Substitutions in a helical minibinder against a Paeniglutamicibacter DUF488 domain-containing protein

Target sequence: MGTFRLLRAYEPADGGYRILIDRLWPRGLSKERAALDDWAKDVAPSTELRVAFSHQTEHFSEFTDHYRHELELGSAAAGASRLLEIAEQQPDVVLLYAARDIVHNHGLVLLDFLRQAQAEVAGTMGNPGTAD

Starting binder: NNEETPESLEYYEELKKLFLEADKRYDERVALKAKGELKESDLEELESFMQKVLKKMESVLKKVPSPLIENLEKMFKDDIESFKGYREKISN

Predicted structure:
Amino acid sequence: MGTFRLLRAYEPADGGYRILIDRLWPRGLSKERAALDDWAKDVAPSTELRVAFSHQTEHFSEFTDHYRHELELGSAAAGASRLLEIAEQQPDVVLLYAARDIVHNHGLVLLDFLRQAQAEVAGTMGNPGTAD
Amino acid sequence: NNEETPESLEYYEELKKLFLEADKRYDERVALKAKGELKESDLEELESFMQKVLKKMESVLKKVPSPLIENLEKMFKDDIESFKGYREKISN
């Protein structure tokens, strides 16, 4: 089971399986500098959600709740499942984002979601049939 | 005033639909590129559509004060610049 970590897309590449998690291509980023292995734009917050919370940083917890719902049952669910599948085959998965705000960004929400999902699978795989 | 009115909310919903349409068309172009089917005219058509939507946002804001529409315009301008960067990256 591979691990997920965040790295800002403009930082020098430092290895791993590199996946861009922004919906739009980062401004001023060349393909060579990005050094992407994948672009998972469907895992990013929907444009509807981006619009709804575009300048409401004091409402980030509300944004977080809505984005988690998109990851569980909405527009980002298939993308999240695909990222978990990639981590089954890649030991170091690097989630790349462009935003400057390291506290209020969707990458942290996604990272926590993926790590929680891995922990649930690991618990299930470690104890099959013990609580049937 | 800095508050929305029934008129400004009506415009906001209309402009948001156009924003989402541009977003859908962008996704379609990215998918076409991945399949090797993207044409220069597809890029020209999307950029033209985005510029028309932006001009409509600007026109509405001259007539109707709206913080919601102002934020939508700001975000849409950023999306236009991101698309121009994408277009330049793949134009060779």

The binder's first and third helices initially lay across a helical stretch of the target carrying Thr47, Arg50 and Val51, and reached its Arg23, Leu24, Trp25, Trp39 and Lys41. All structures and binding effects here were computed, and none was tested experimentally. Each mutant was built from, and compared with, the best design so far, the incumbent.

1. Binder Leu72, in the third helix against target Val51, was changed to Val. The modelled interaction became much weaker, with no reliable placement of the binder. Valine's shorter reach and poorer fit in helices may both have mattered.

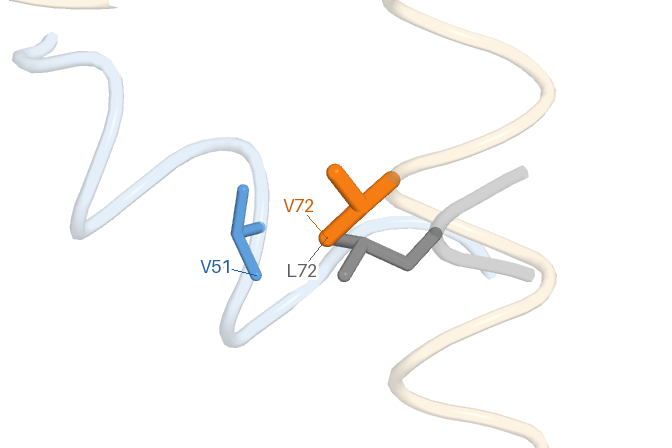
Leu72 to Val, overlaid on the earlier pose by target Val51, with the old side chain gray, the new orange and the target blue. Dashes in these pictures mark polar contacts in a single prediction; the text follows the consensus of the predictions, so the two can differ.

2. Lys16 to Asp altered a first-helix residue that also touched target Val51. This mutant was expected to be a far weaker binder, and its position was uncertain. Lysine's long hydrocarbon stem probably offered the valine a surface that aspartate could not.

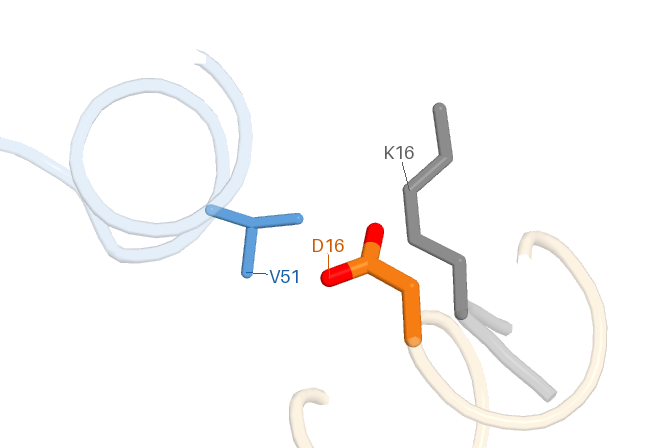
Lys16 to Asp, overlaid on the earlier pose by target Val51.

3. Asp27 to Asn removed a first-helix charge that paired with target Arg23 and Lys41. The modelled interaction weakened. Asn27 only hydrogen-bonded to Lys41, and binder Asp23 also lost its salt bridge to Arg23, suggesting that this basic patch preferred a full negative charge.

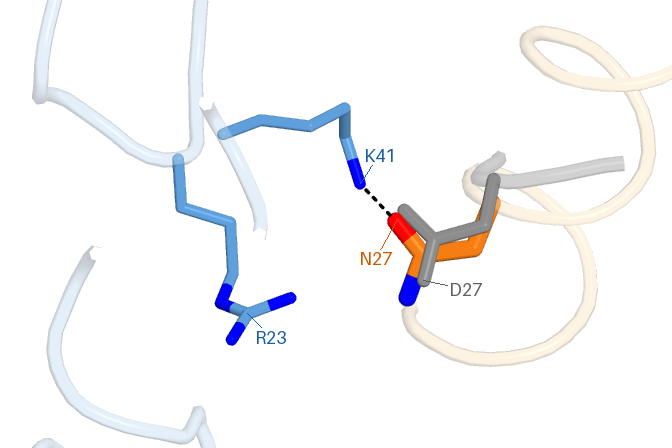
Asp27 to Asn, with target Arg23 and Lys41.

4. Lys16 to Asn put a neutral amide at the position beside target Val51. A much weaker binder was predicted, without a dependable pose. Since Asp and Asn fared alike, a short polar side chain seemed a likelier problem than negative charge alone.

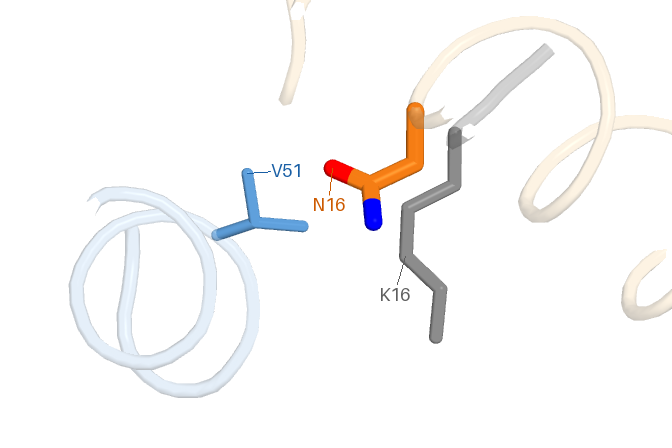
Lys16 to Asn, overlaid on the earlier pose by target Val51.

5. Lys39 to Glu reversed a charge in a binder loop with no lasting target contact. The modelled interaction got stronger, and this became the incumbent. Glu39 made no lasting contact either, but binder Tyr26 now met target Trp39 and Lys41, and binder Asn71 hydrogen-bonded to target Ser54. Extra negative charge may have suited the basic site, though no direct contact explained the gain.

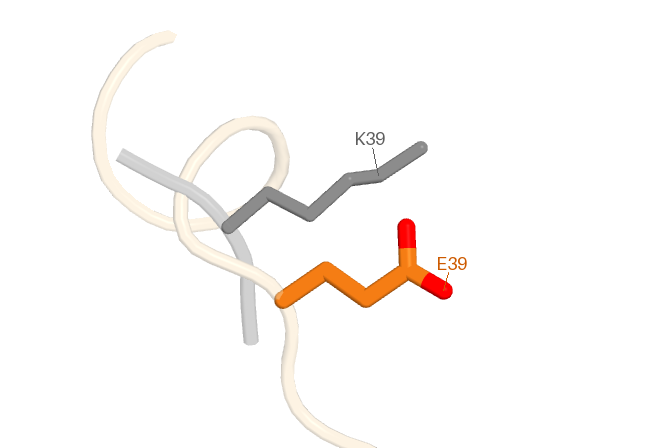
Lys39 to Glu, with no target residue near enough to draw.

6. Leu20 to Glu replaced a first-helix residue resting against target Thr47 and Glu48. Predicted binding fell sharply, and no trustworthy complex emerged. The substitution presumably traded a nonpolar contact for repulsion from Glu48.

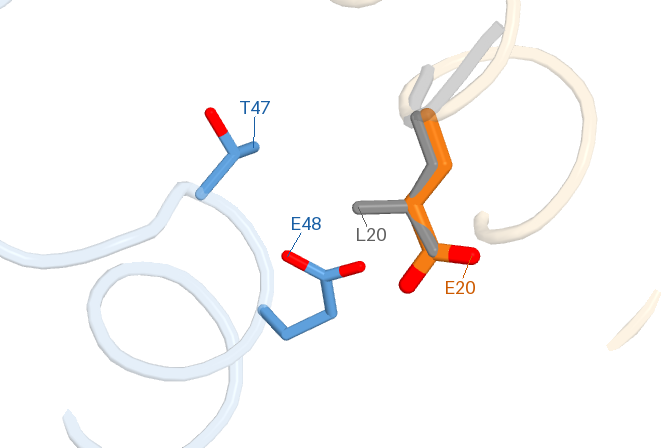
Leu20 to Glu, overlaid on the earlier pose by target Thr47 and Glu48.

7. Lys89, late in the third helix and touching target Trp25 and Lys31, was changed to Trp. The mutant was expected to be a stronger binder and was carried forward. Trp89 lay against target Trp25 and Leu36, while binder Asp23 gained a salt bridge to target Lys41. A broad ring likely covered this nonpolar patch better, without bringing a positive charge near Lys31.

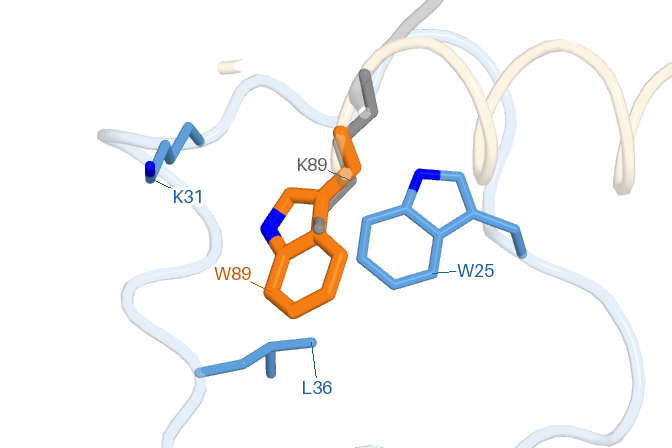
Lys89 to Trp, with target Trp25, Lys31 and Leu36.

8. Tyr26 to Phe and Asp79 to Tyr came together. Tyr26, in the first helix, had touched target Trp39 and Lys41; Asp79, in the third, had touched target Leu24 and formed a salt bridge with Arg50. The modelled interaction strengthened, and both were kept. Phe26 retained its neighbors, while Tyr79 contacted target Arg23, Leu24 and Thr47 and hydrogen-bonded to Thr47 and Arg50. That wider coverage plausibly outweighed the lost salt bridge, but this mutant could not apportion the credit.

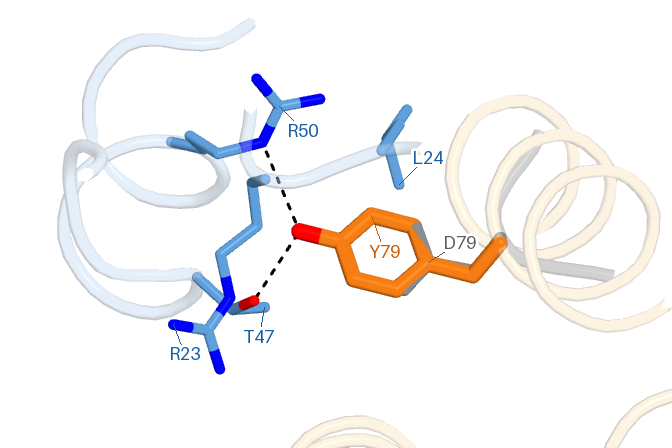
Asp79 to Tyr, with target Arg23, Leu24, Thr47 and Arg50.

9. Phe26 to Tyr restored the hydroxyl beside target Trp39 and Lys41. The result was expected to be a weaker binder. Tyr26 missed Trp39, and binder Tyr79 and Trp89 each lost some contact. Phe26 therefore appeared useful in its own right, perhaps because a hydroxyl fitted poorly here.

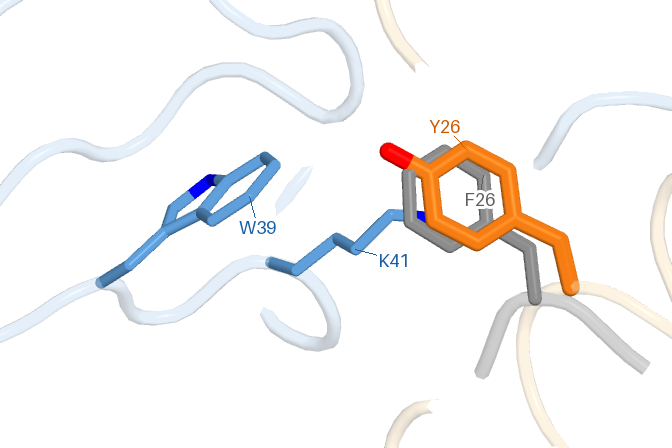
Phe26 to Tyr, with target Trp39 and Lys41.

10. Leu72 to Gln made the residue facing target Val51 polar. The modelled interaction was far weaker. Gln72 had no persistent target contact, and binder Lys16 also left Val51. Together with the valine result, this suggested a need for both leucine's reach and its hydrophobicity.

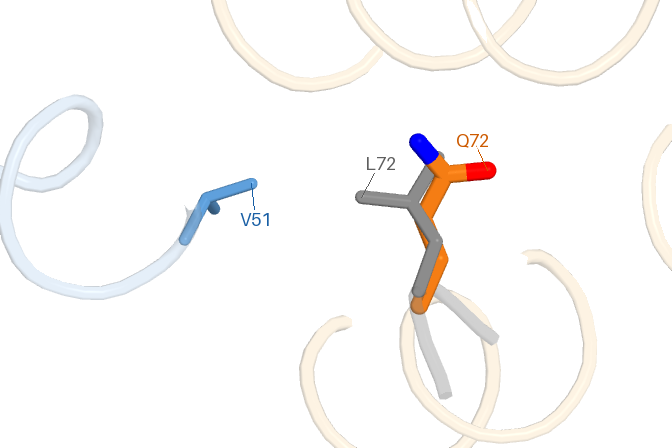
Leu72 to Gln, with target Val51.

11. Tyr86 to Phe removed the hydroxyl from a third-helix ring touching target Trp39. A stronger binder was predicted, giving a new incumbent. Phe86 stayed against Trp39, and binder Trp89 now reached it too. The less polar ring may have let these aromatics settle together.

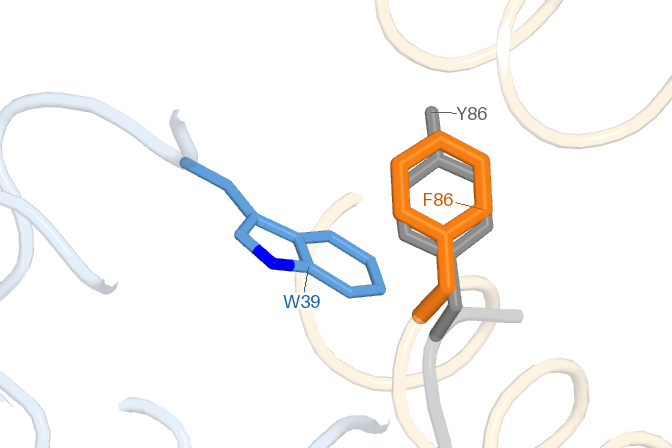
Tyr86 to Phe, with target Trp39.

12. Pro6 to Glu and Val30 to Met changed the first helix, where Pro6 had no regular target contact and Val30 touched target Trp39 and Lys41. The modelled interaction got weaker. Met30 kept those neighbors, but binder Tyr79 left target Arg23 and Thr47 and hydrogen-bonded to Lys41. The longer methionine might have shifted the fit, although neither substitution was tried alone.

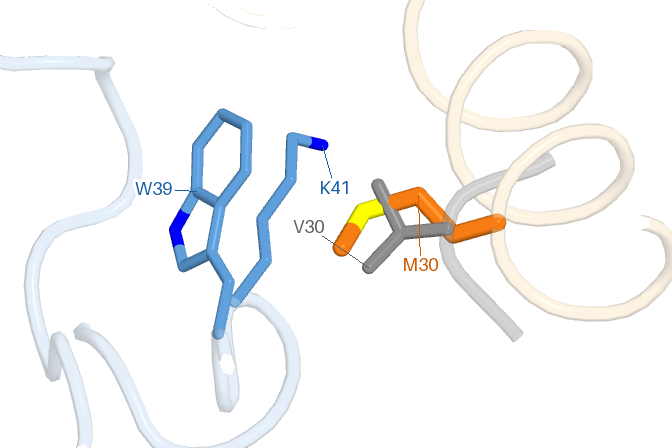
Val30 to Met, with target Trp39 and Lys41.

13. Tyr79 to Lys replaced the ring that contacted target Arg23, Leu24, Thr47 and Arg50. This was expected to be a much weaker binder. Lys79 only grazed Leu24 and Thr47. Losing the ring and its hydrogen bonds while adding positive charge near arginines was the likely cause.

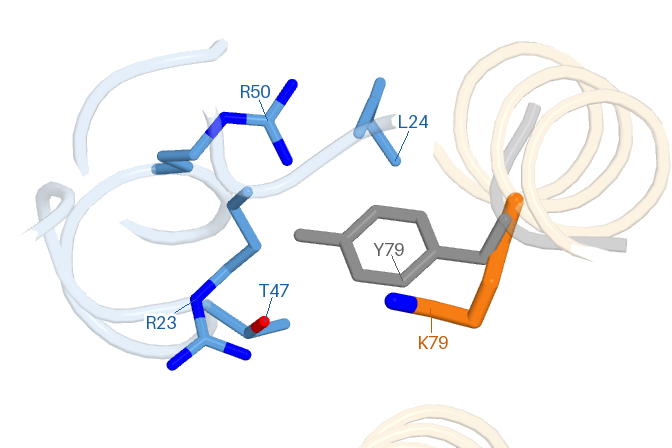
Tyr79 to Lys, with target Arg23, Leu24, Thr47 and Arg50.

14. Asp23 to Lys was combined with Trp89 to Tyr. Asp23, in the first helix, had formed salt bridges with target Arg23 and Lys41 and a hydrogen bond with Thr47; Trp89 had touched target Trp25, Lys31, Leu36 and Trp39. The modelled interaction weakened greatly, leaving the binder's placement unresolved. Charge repulsion, the smaller ring or both could have been responsible.

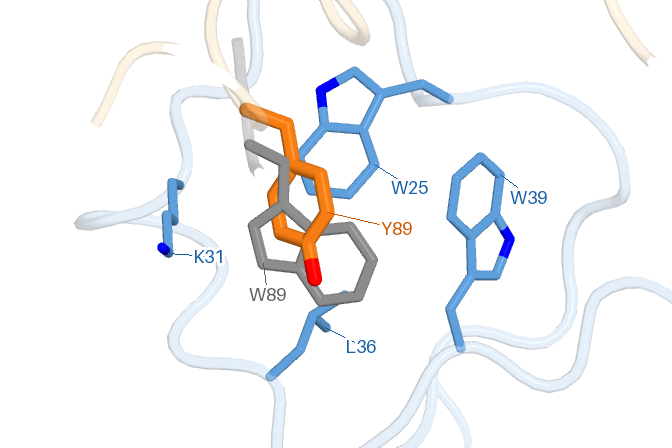
Trp89 to Tyr, overlaid on the earlier pose by target Trp25, Lys31, Leu36 and Trp39.

15. Asn92 to Ser changed the binder's last residue, whose backbone hydrogen-bonded to target Lys31. Predicted binding was essentially unchanged, and the incumbent stayed. Ser92 kept the bond, as one would expect of a backbone contact.

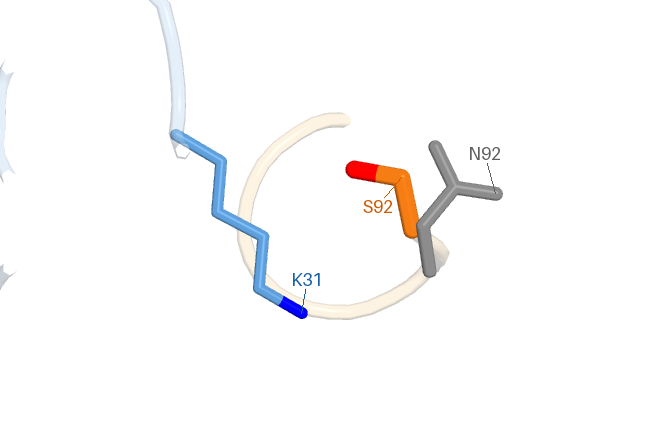
Asn92 to Ser, with target Lys31.

16. Tyr12 to Arg altered a first-helix residue that only brushed target Val51. The mutant was expected to be a weaker binder. Arg12 was equally marginal, so the contacts offered no explanation.

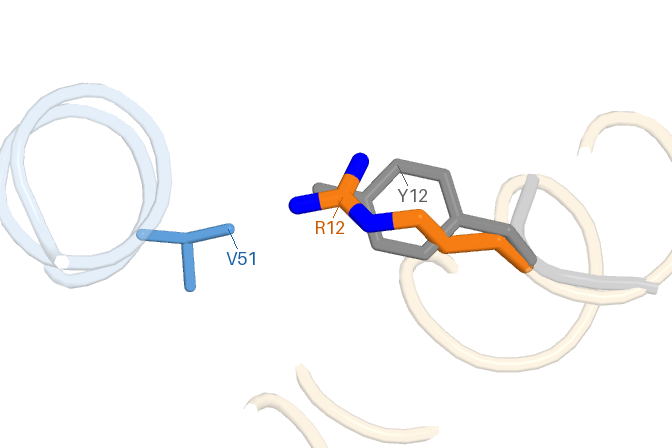
Tyr12 to Arg, with target Val51.

17. Phe26 to Arg put a positive charge in place of the ring against target Trp39 and Lys41. The modelled interaction became much weaker. Arg26 hydrogen-bonded to the backbone of target Arg23 but sat near that residue's own positive charge, and binder Val30 lost contact with Trp39. Repulsion and lost nonpolar contact probably outweighed the new bond.

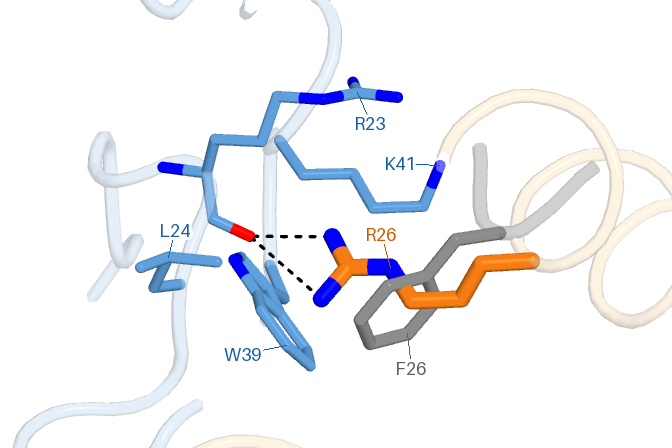
Phe26 to Arg, with target Arg23, Leu24, Trp39 and Lys41.

18. Phe86 to Leu exchanged the ring beside target Trp39 for an aliphatic side chain. A far weaker binder was expected. Leu86 still touched Trp39, but binder Tyr79 lost its hydrogen bonds to target Thr47 and Arg50. The flat ring may have helped position the third helix.

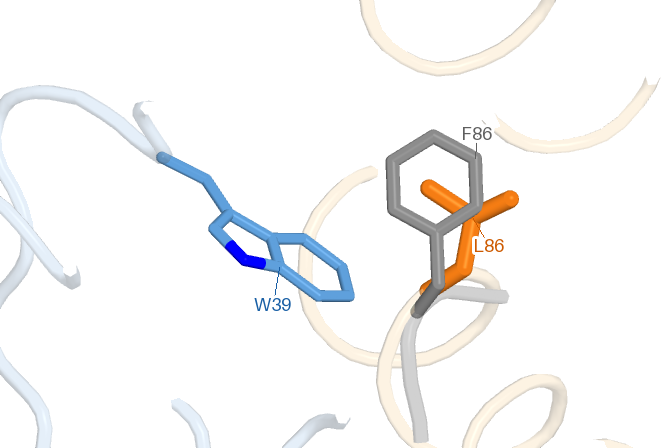
Phe86 to Leu, with target Trp39.

The best design overall was mutant 11, carrying Tyr26 to Phe, Lys39 to Glu, Asp79 to Tyr, Tyr86 to Phe and Lys89 to Trp. Its interface was modelled with confidence, and it was expected to be a much stronger binder than the starting design.

Final binder: NNEETPESLEYYEELKKLFLEADKRFDERVALKAKGELEESDLEELESFMQKVLKKMESVLKKVPSPLIENLEKMFKDYIESFKGFREWISN

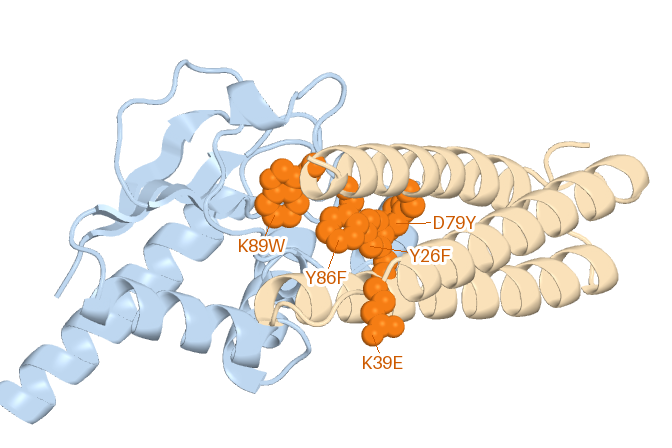
The final complex, with the target pale blue, the binder pale orange and side chains differing from the start as orange spheres.

The predictions favored leucines at binder positions 20 and 72 against the target's Thr47 to Val51 stretch, and the long Lys16 over short polar replacements. They favored acidic residues facing target Arg23 and Lys41, with clearer evidence for Asp27 than Asp23. Aromatics served best across the rest of the site: Phe26 and Phe86, without hydroxyls, against target Trp39; Trp89 over target Trp25 and Leu36; and Tyr79 covering target Leu24 while hydrogen-bonding to Thr47 and Arg50. Away from the interface, Glu was preferred to Lys at binder position 39. The models argued against positive charges at binder positions 26 and 79, polar replacements for the two leucines, and smaller aliphatic side chains at 72 and 86.